# Mutational analysis of a minibinder designed against an MTH865 family protein

The target was an MTH865 family protein from Euryarchaeota.

Target sequence: MGNIEEELREQFFEAFSPATYPISNQMDLVPTLPNGMSTRFESGDFSMTVIELSMRLSDKQDFPYETVEDLIEDLIDGMKEKGII

Starting binder sequence: SSEAIKRRILKYLKAFAKKYGEDVENVEKFFQKWERGYAKKYGEAALEEFFAEFAELLLEALQNQ

The two are predicted to dock like this:
């Protein structure tokens, strides 16, 4: 069975790792995203743009992030807390 | 116009908050942060394209299940 968390972690790494760390806000990520604000993350039936994800998780992120790994952990934790995954 | 598109965005943000149980003030603050950051990085002249794209993404999110 595919693991939605594992698939999303991989996509987040590909999308967010090119940014320059530490990042102080979400706008530090946008220039390096594959489709800018329209960048989409998908796993099976799950599909969500970075904008929708960021909006739903806006109260769960704690900038700055020193590494892409720290960002991804908070994203995954926030998604679980909100029942998104 | 930018003002008209922003009013539409604000209506979409309220609908988004209602759909997902988010605090309206939080999603409005999110939009304001993106607006300021986008203007700082790309200039005030770029905001019209930002508003148009943001509005389309919000509408798409509202139509998804």
């Amino acid at each position: 069975m595919g693991n939605i968390e594992e698939e999303l972690r991989e996509q987040f790494f590909e999308a967010f790792s090119p940014a320059t760390y530490p990042i102080s806000n979400q706008m530090d990520l946008v220039p390096t995203l594959p489709n800018g604000m329209s960048t989409r993350f998908e796993s099976g039936d799950f599909s969500m743009t970075v904008i929708e994800l960021s909006m739903r998780l806006s109260d769960k992120q704690d900038f700055p992030y020193e590494t892409v790994e720290d960002l991804i952990e908070d994203l995954i934790d926030g998604m679980k807390e909100k029942g998104i995954i | 116009s930018s003002e008209a598109i922003k009013r539409r965005i604000l209506k979409y943000l309220k609908a988004f908050a209602k759909k997902y149980g988010e605090d309206v003030e939080n999603v409005e603050k999110f939009f304001q942060k993106w607006e300021r950051g986008y203007a700082k990085k790309y200039g005030e002249a770029a905001l019209e394209e930002f508003f148009a794209e943001f509005a389309e993404l919000l509408l798409e999110a509202l139509q998804n299940q």

All structures and binding outcomes described here were computed, not measured in experiments.

## Trial 1. Phe30 to Leu

Mutating Phe30 to Leu in the binder's second helix weakened the modelled interaction. The phenyl ring had rested against target Ser54, Met55 and Ser58, whereas leucine reached only Ser58, and the binder shifted on the target. The smaller side chain probably covered this patch too poorly to hold the original pose. The starting design remained the parent sequence.

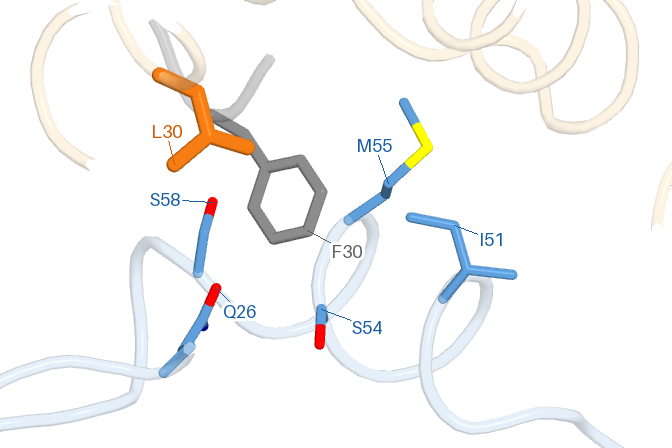
Binder Phe30 (gray) to Leu (orange), with target residues including Ser54, Met55 and Ser58 in blue. The close-ups each come from a single predicted structure, whose polar contacts are dashed; a bond that most other predictions lack is treated as absent in the text.

## Trial 2. Gly37 to Pro and Phe54 to Leu

With Gly37 mutated to Pro and Phe54 to Leu, the binder was predicted to bind far more weakly, and no reliable complex emerged. Gly37 had grazed target Met27, and Phe54 had packed against target Ile51. Proline may have distorted the second helix, although its effect could not be separated from that of the leucine.

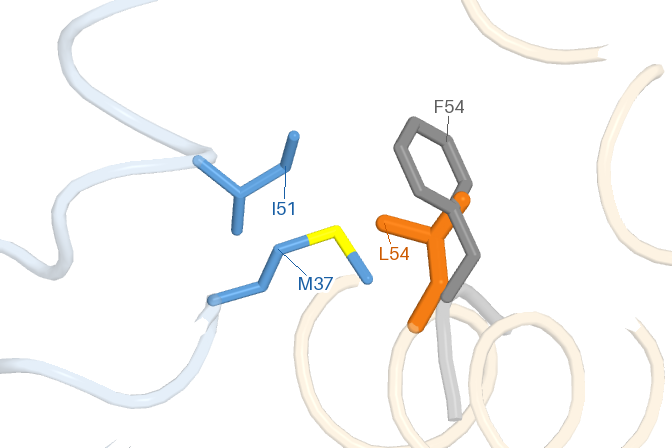
Binder Phe54 to Leu, beside target Met37 and Ile51.

## Trial 3. Glu22 to Arg, Phe30 to Ser and Ala61 to Glu

Combining Glu22 to Arg, Phe30 to Ser and Ala61 to Glu had a strongly negative predicted effect, leaving the binder's placement uncertain. Each mutation was a plausible cause. Arginine reversed the charge that had paired with target Lys82, serine removed the ring lying on target Met55, and glutamate put an acid where alanine had touched target Glu52.

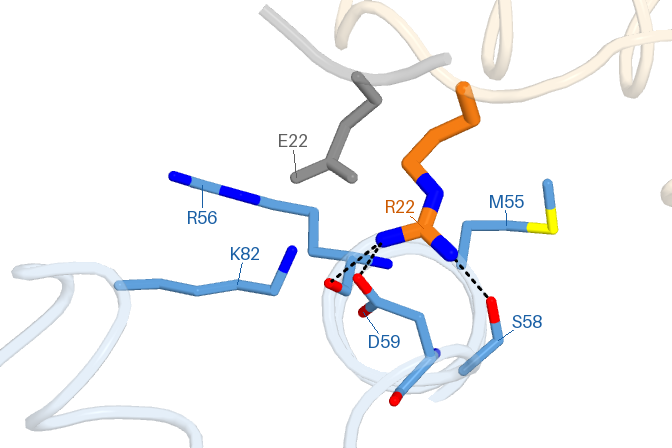
Binder Glu22 to Arg, near target Arg56, Asp59 and Lys82.

## Trial 4. Lys41 to Tyr

Predicted affinity was essentially unchanged when binder Lys41 was mutated to Tyr. The tyrosine kept the contact with target Pro31, added packing against target Met27 and Asp28, and hydrogen-bonded to the latter. Elsewhere, binder Leu57 lost contact with target Ile51, which may have offset these gains. The mutation was not retained.

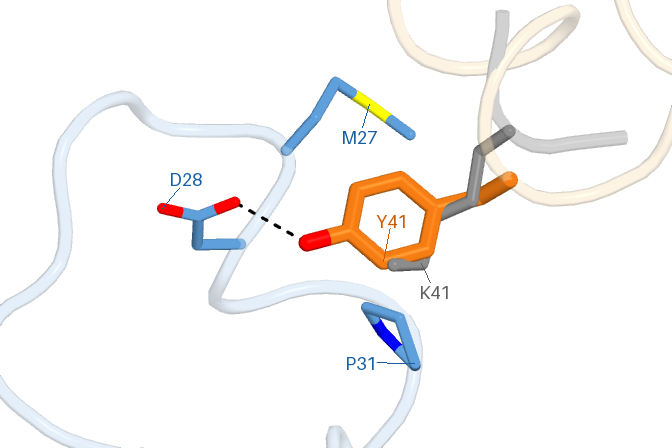
Binder Lys41 to Tyr, with target Met27, Asp28 and Pro31.

## Trial 5. Phe16 to Leu and Leu58 to Tyr

The binder carrying Phe16 to Leu and Leu58 to Tyr was predicted to bind much worse and had no well-defined bound position. Phe16 had covered target Glu52, Met55 and Arg56, and Leu58 had also touched Met55. Shrinking one side chain while enlarging the other may have spoiled the fit around this methionine.

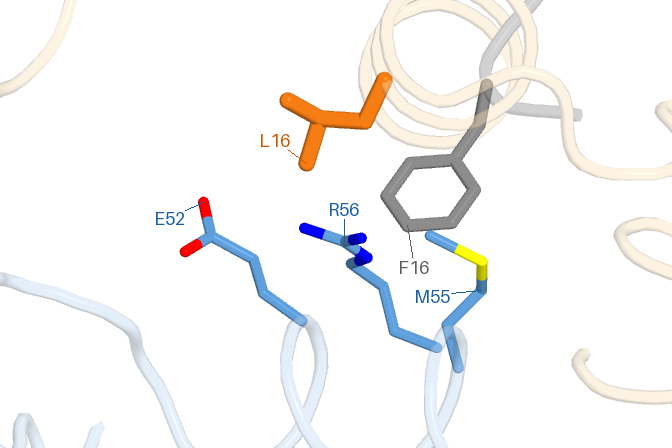
Binder Phe16 to Leu, with target Glu52, Met55 and Arg56.

## Trial 6. Tyr38 to Phe

Predicted affinity decreased on mutating binder Tyr38 to Phe. Either ring packed against target Met27, and the variant even gained a hydrogen bond from binder Lys41 to that residue's backbone, along with packing from binder Tyr42. The contacts therefore did not explain the cost of removing the hydroxyl.

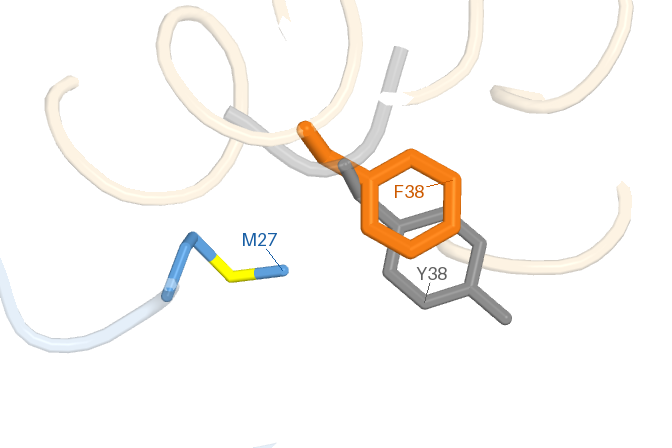
Binder Tyr38 to Phe, beside target Met27.

## Trial 7. Tyr20 to Trp, Phe30 to Tyr and Glu53 to Arg

Together, binder mutations Tyr20 to Trp, Phe30 to Tyr and Glu53 to Arg made the modelled interaction weaker. Trp20 stayed against target Arg56 but lacked the hydrogen bond to target Glu52, and Tyr30 lost target Ser54. Arg53 gave up the hydrogen bond to target Ser38 and only brushed target Met37. Binder Phe54 gained contact with Met37, but Trp34 lost its hydrogen bond to target Gln26 and Leu58 its packing against target Met55. No single mutation could be blamed.

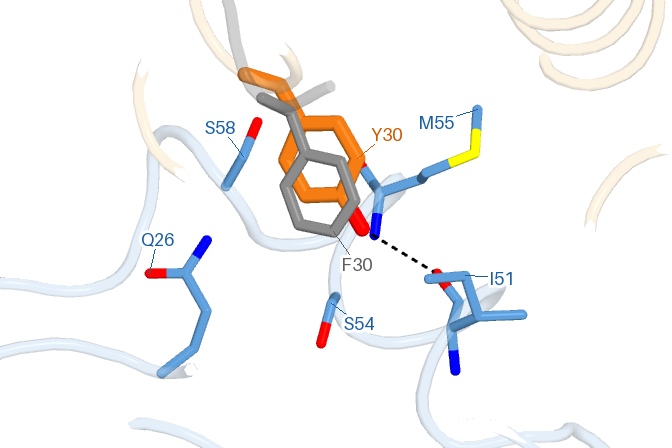
Binder Phe30 to Tyr, near target Ser54, Met55 and Ser58.

## Trial 8. Glu22 to Trp and Tyr38 to Leu

Mutating binder Glu22 to Trp and Tyr38 to Leu sharply decreased predicted affinity, and the complex could not be modelled reliably. Tryptophan could not replace the salt bridge to target Lys82, and leucine removed the ring resting on target Met27. Either loss may have contributed.

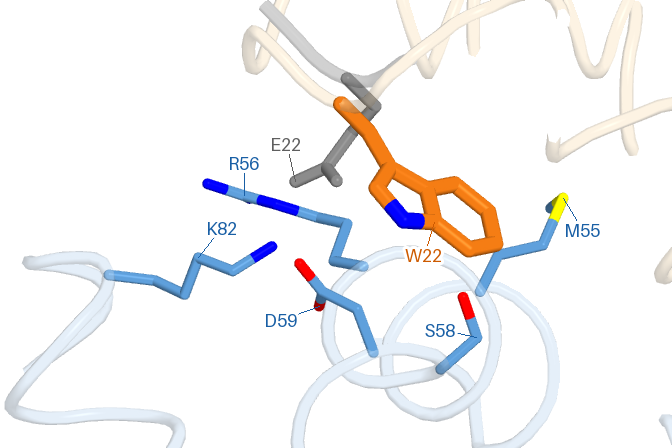
Binder Glu22 to Trp, overlaid on the parent pose near target Arg56, Asp59 and Lys82.

## Trial 9. Tyr20 to Gln and Glu22 to Gln

The predicted effect of Tyr20 to Gln with Glu22 to Gln was strongly negative, and the binder found no convincing pose. Tyr20 had hydrogen-bonded to target Glu52 and lain against target Arg56, while Glu22 had paired with target Lys82. Glutamine can form hydrogen bonds, so the missing ring or charge may have mattered more than polarity.

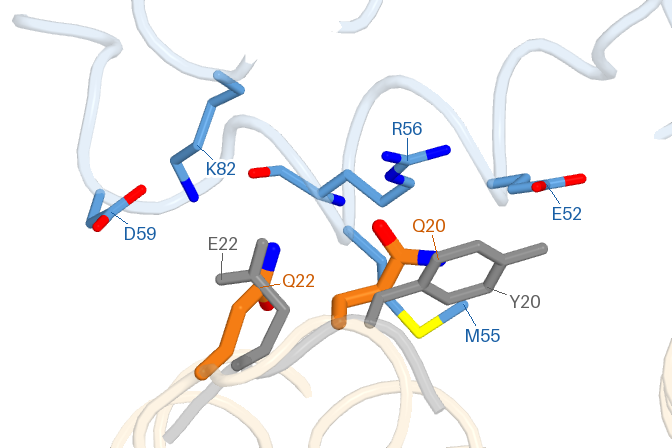
Binder Tyr20 to Gln and Glu22 to Gln, overlaid on the parent pose near target Glu52, Arg56 and Lys82.

## Trial 10. Glu22 to Tyr and Phe54 to Ile

After mutation of Glu22 to Tyr and Phe54 to Ile, the binder was predicted to bind far worse and could not be placed with confidence. The charge facing target Lys82 was again removed. Isoleucine, being branched close to the backbone, may also have fitted poorly against target Ile51.

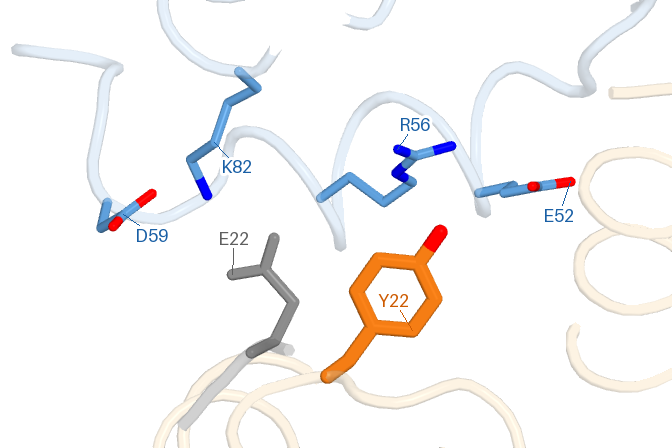
Binder Glu22 to Tyr, overlaid on the parent pose near target Arg56, Asp59 and Lys82.

## Trial 11. Asn64 to Lys

Mutating Asn64 to Lys in the binder's C-terminal loop strengthened the modelled interaction. Asparagine had scarcely reached target Arg40. Lysine packed against target Glu52, formed a salt bridge with it and hydrogen-bonded to the backbone of target Ser47. Its length and positive charge apparently suited this acidic site, and Lys64 became part of the parent sequence.

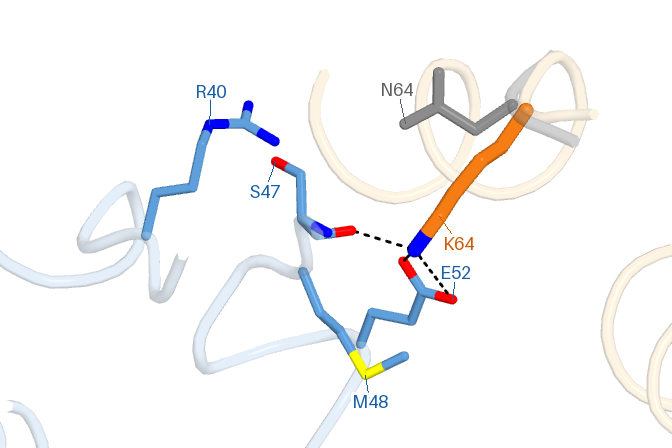
Binder Asn64 to Lys, with target Arg40, Ser47, Met48 and Glu52.

## Trial 12. Lys33 to Asn and Phe54 to Met

With Lys33 mutated to Asn and Phe54 to Met, the binder was predicted to bind more tightly. Lys33 had lacked a stable partner, whereas Asn33 made a backbone hydrogen bond with target Asn25. Met54 kept the contact with target Ile51, though not the one Phe54 had made with target Met37 in the parent sequence.

Elsewhere, binder Asn26 engaged target Ser58 and Asp59, and Trp34 hydrogen-bonded to target Ser54, while binder Phe16 and Glu53 lost some contacts. Flexible methionine may have let the helices settle differently, but neither mutation was tested alone. Both were carried forward.

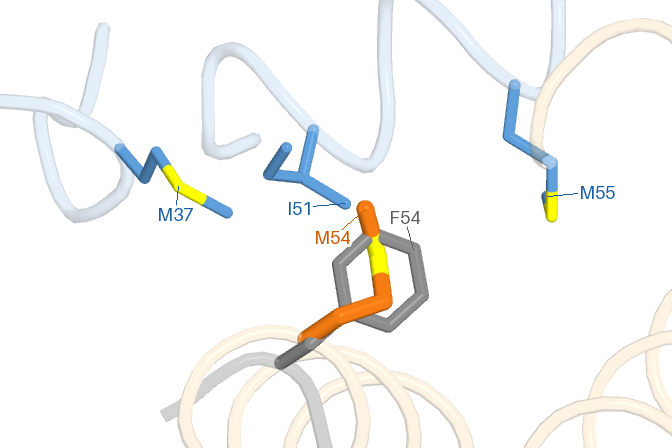
Binder Phe54 to Met, with target Met37, Ile51 and Met55.

## Trial 13. Ala61 to Gly

Mutation of Ala61 to Gly in the binder's third helix greatly decreased predicted affinity and left no dependable pose. The alanine methyl group had sat against target Glu52. Its removal probably cost both that packing and some helix stability, since glycine makes the backbone more flexible.

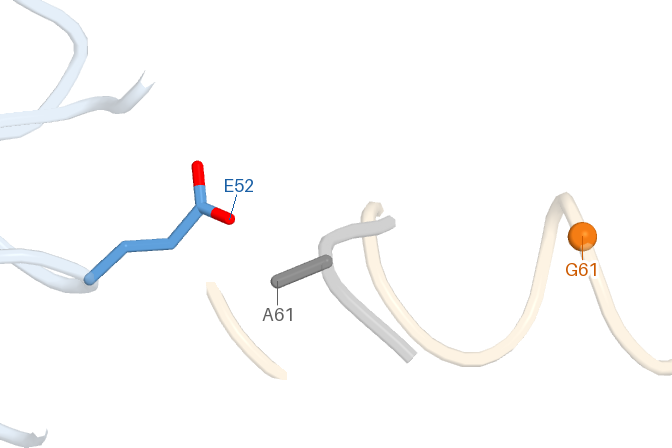
Binder Ala61 to Gly, overlaid on the parent pose beside target Glu52.

## Trial 14. Asn26 to Pro, Val27 to Ile and Trp34 to Leu

The binder carrying Asn26 to Pro, Val27 to Ile and Trp34 to Leu, all in the second helix, was predicted to bind better. Pro26 packed against target Ser58 and Asp59. The backbone hydrogen bond to Ser58 passed from Asn26 to Ile27, which also kept valine's contact with target Met55. Leu34 touched only target Met27, giving up tryptophan's broad footprint and its hydrogen bond to target Ser54.

Binder Phe16 regained target Glu52 and Arg56, and Phe30 reached target Gln26, although Asn33 lost its hydrogen bond. Better seating of these rings may have outweighed the losses, but no mutation could be credited individually. All three entered the parent sequence.

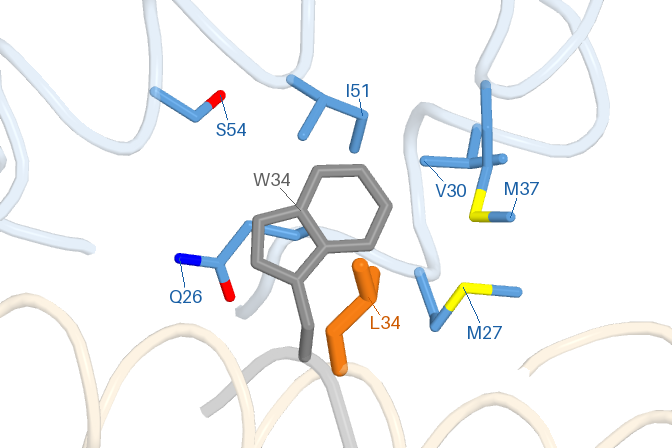
Binder Trp34 to Leu, with target Gln26, Met27, Val30, Met37, Ile51 and Ser54.

## Trial 15. Leu34 to Met, Phe50 to Tyr and Ala61 to Lys

Binder mutations Leu34 to Met, Phe50 to Tyr and Ala61 to Lys made the modelled interaction far weaker, with no trustworthy bound arrangement. The replaced residues had contacted target Met27, Met37 and Glu52, respectively. Lysine may have been too large for the alanine site despite its complementary charge, or the tyrosine hydroxyl may have suited Met37 poorly.

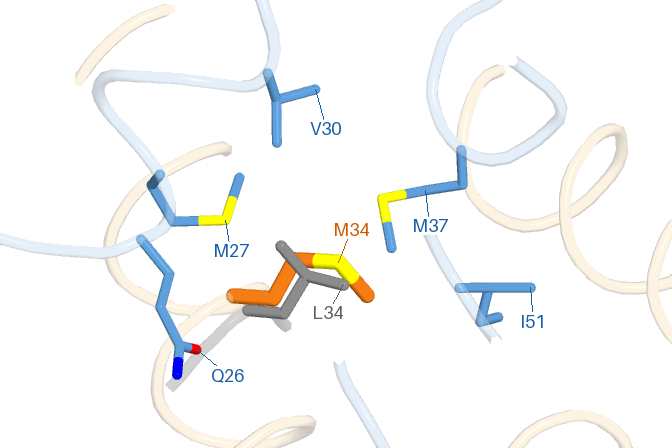
Binder Leu34 to Met, near target Gln26, Met27 and Val30.

## Trial 16. Glu22 to Asp, Tyr38 to Arg and Glu60 to Asp

Mutating binder Glu22 to Asp, Tyr38 to Arg and Glu60 to Asp had a large negative predicted effect. Asp22 preserved the parent's salt bridges to target Arg56 and Lys82. However, Arg38 made only glancing contact with target Met27, and the shorter Asp60 no longer paired with target Arg40, making these two the likelier causes. Binder Phe16, Lys41 and Phe50 also lost packing, and the parent sequence was kept.

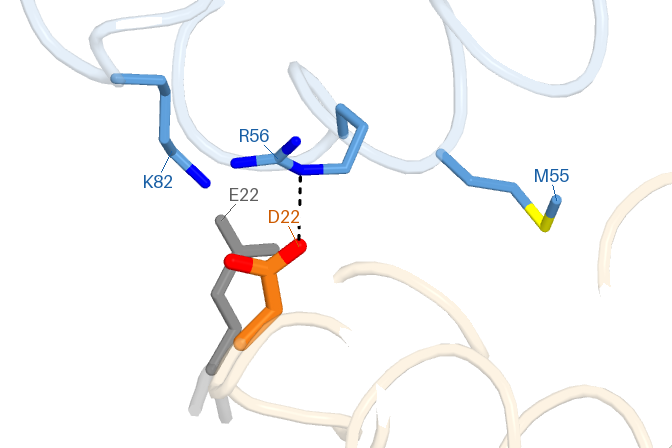
Binder Glu22 to Asp, with target Met55, Arg56 and Lys82.

## Final design and interface preferences

The best design came from trial 14 and was predicted to bind far more tightly than the starting binder. It carried Asn26 to Pro, Val27 to Ile, Lys33 to Asn, Trp34 to Leu, Phe54 to Met and Asn64 to Lys.

Final binder sequence: SSEAIKRRILKYLKAFAKKYGEDVEPIEKFFQNLERGYAKKYGEAALEEFFAEMAELLLEALQKQ

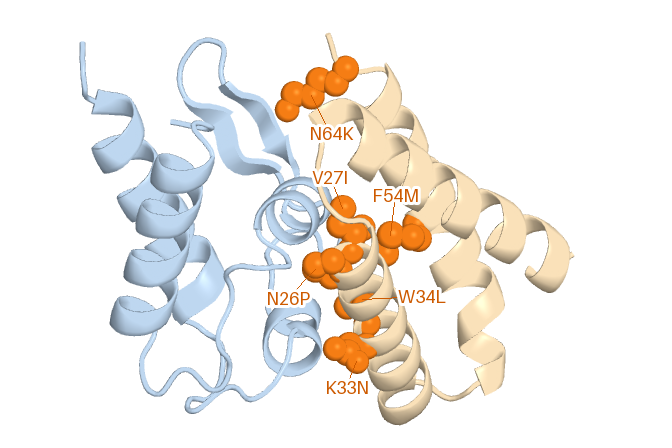
The final complex, with the target in pale blue, the binder in pale orange and side chains that differ from the start as orange spheres.

The predictions favored hydrophobic cover over the target's methionine-rich surface. Binder Phe16, Ile27, Phe30 and Leu58 surrounded target Met55, with Pro26 nearby on target Ser58 and Asp59. Binder Phe50, Met54 and Leu57 covered the patch formed by target Met37 and Ile51, while Leu34 and Tyr38 lay on target Met27. Around this core, the preferred design used complementary charges: Glu22 for target Arg56 and Lys82, Glu60 for target Arg40, and Lys64 for target Glu52.

Single mutations gave the clearest guidance, favoring phenylalanine over leucine at binder position 30, tyrosine over phenylalanine at 38, alanine over glycine at 61 and lysine over asparagine at 64. Combined mutations argued more tentatively against removing the acid at 22, shortening it at 60, shrinking Phe16, or placing branched aliphatic residues at 54, proline at 37 or large charged residues at 61. Added contacts alone did not ensure higher predicted affinity, which seemed to depend on side chains that fitted without disturbing the surrounding packing.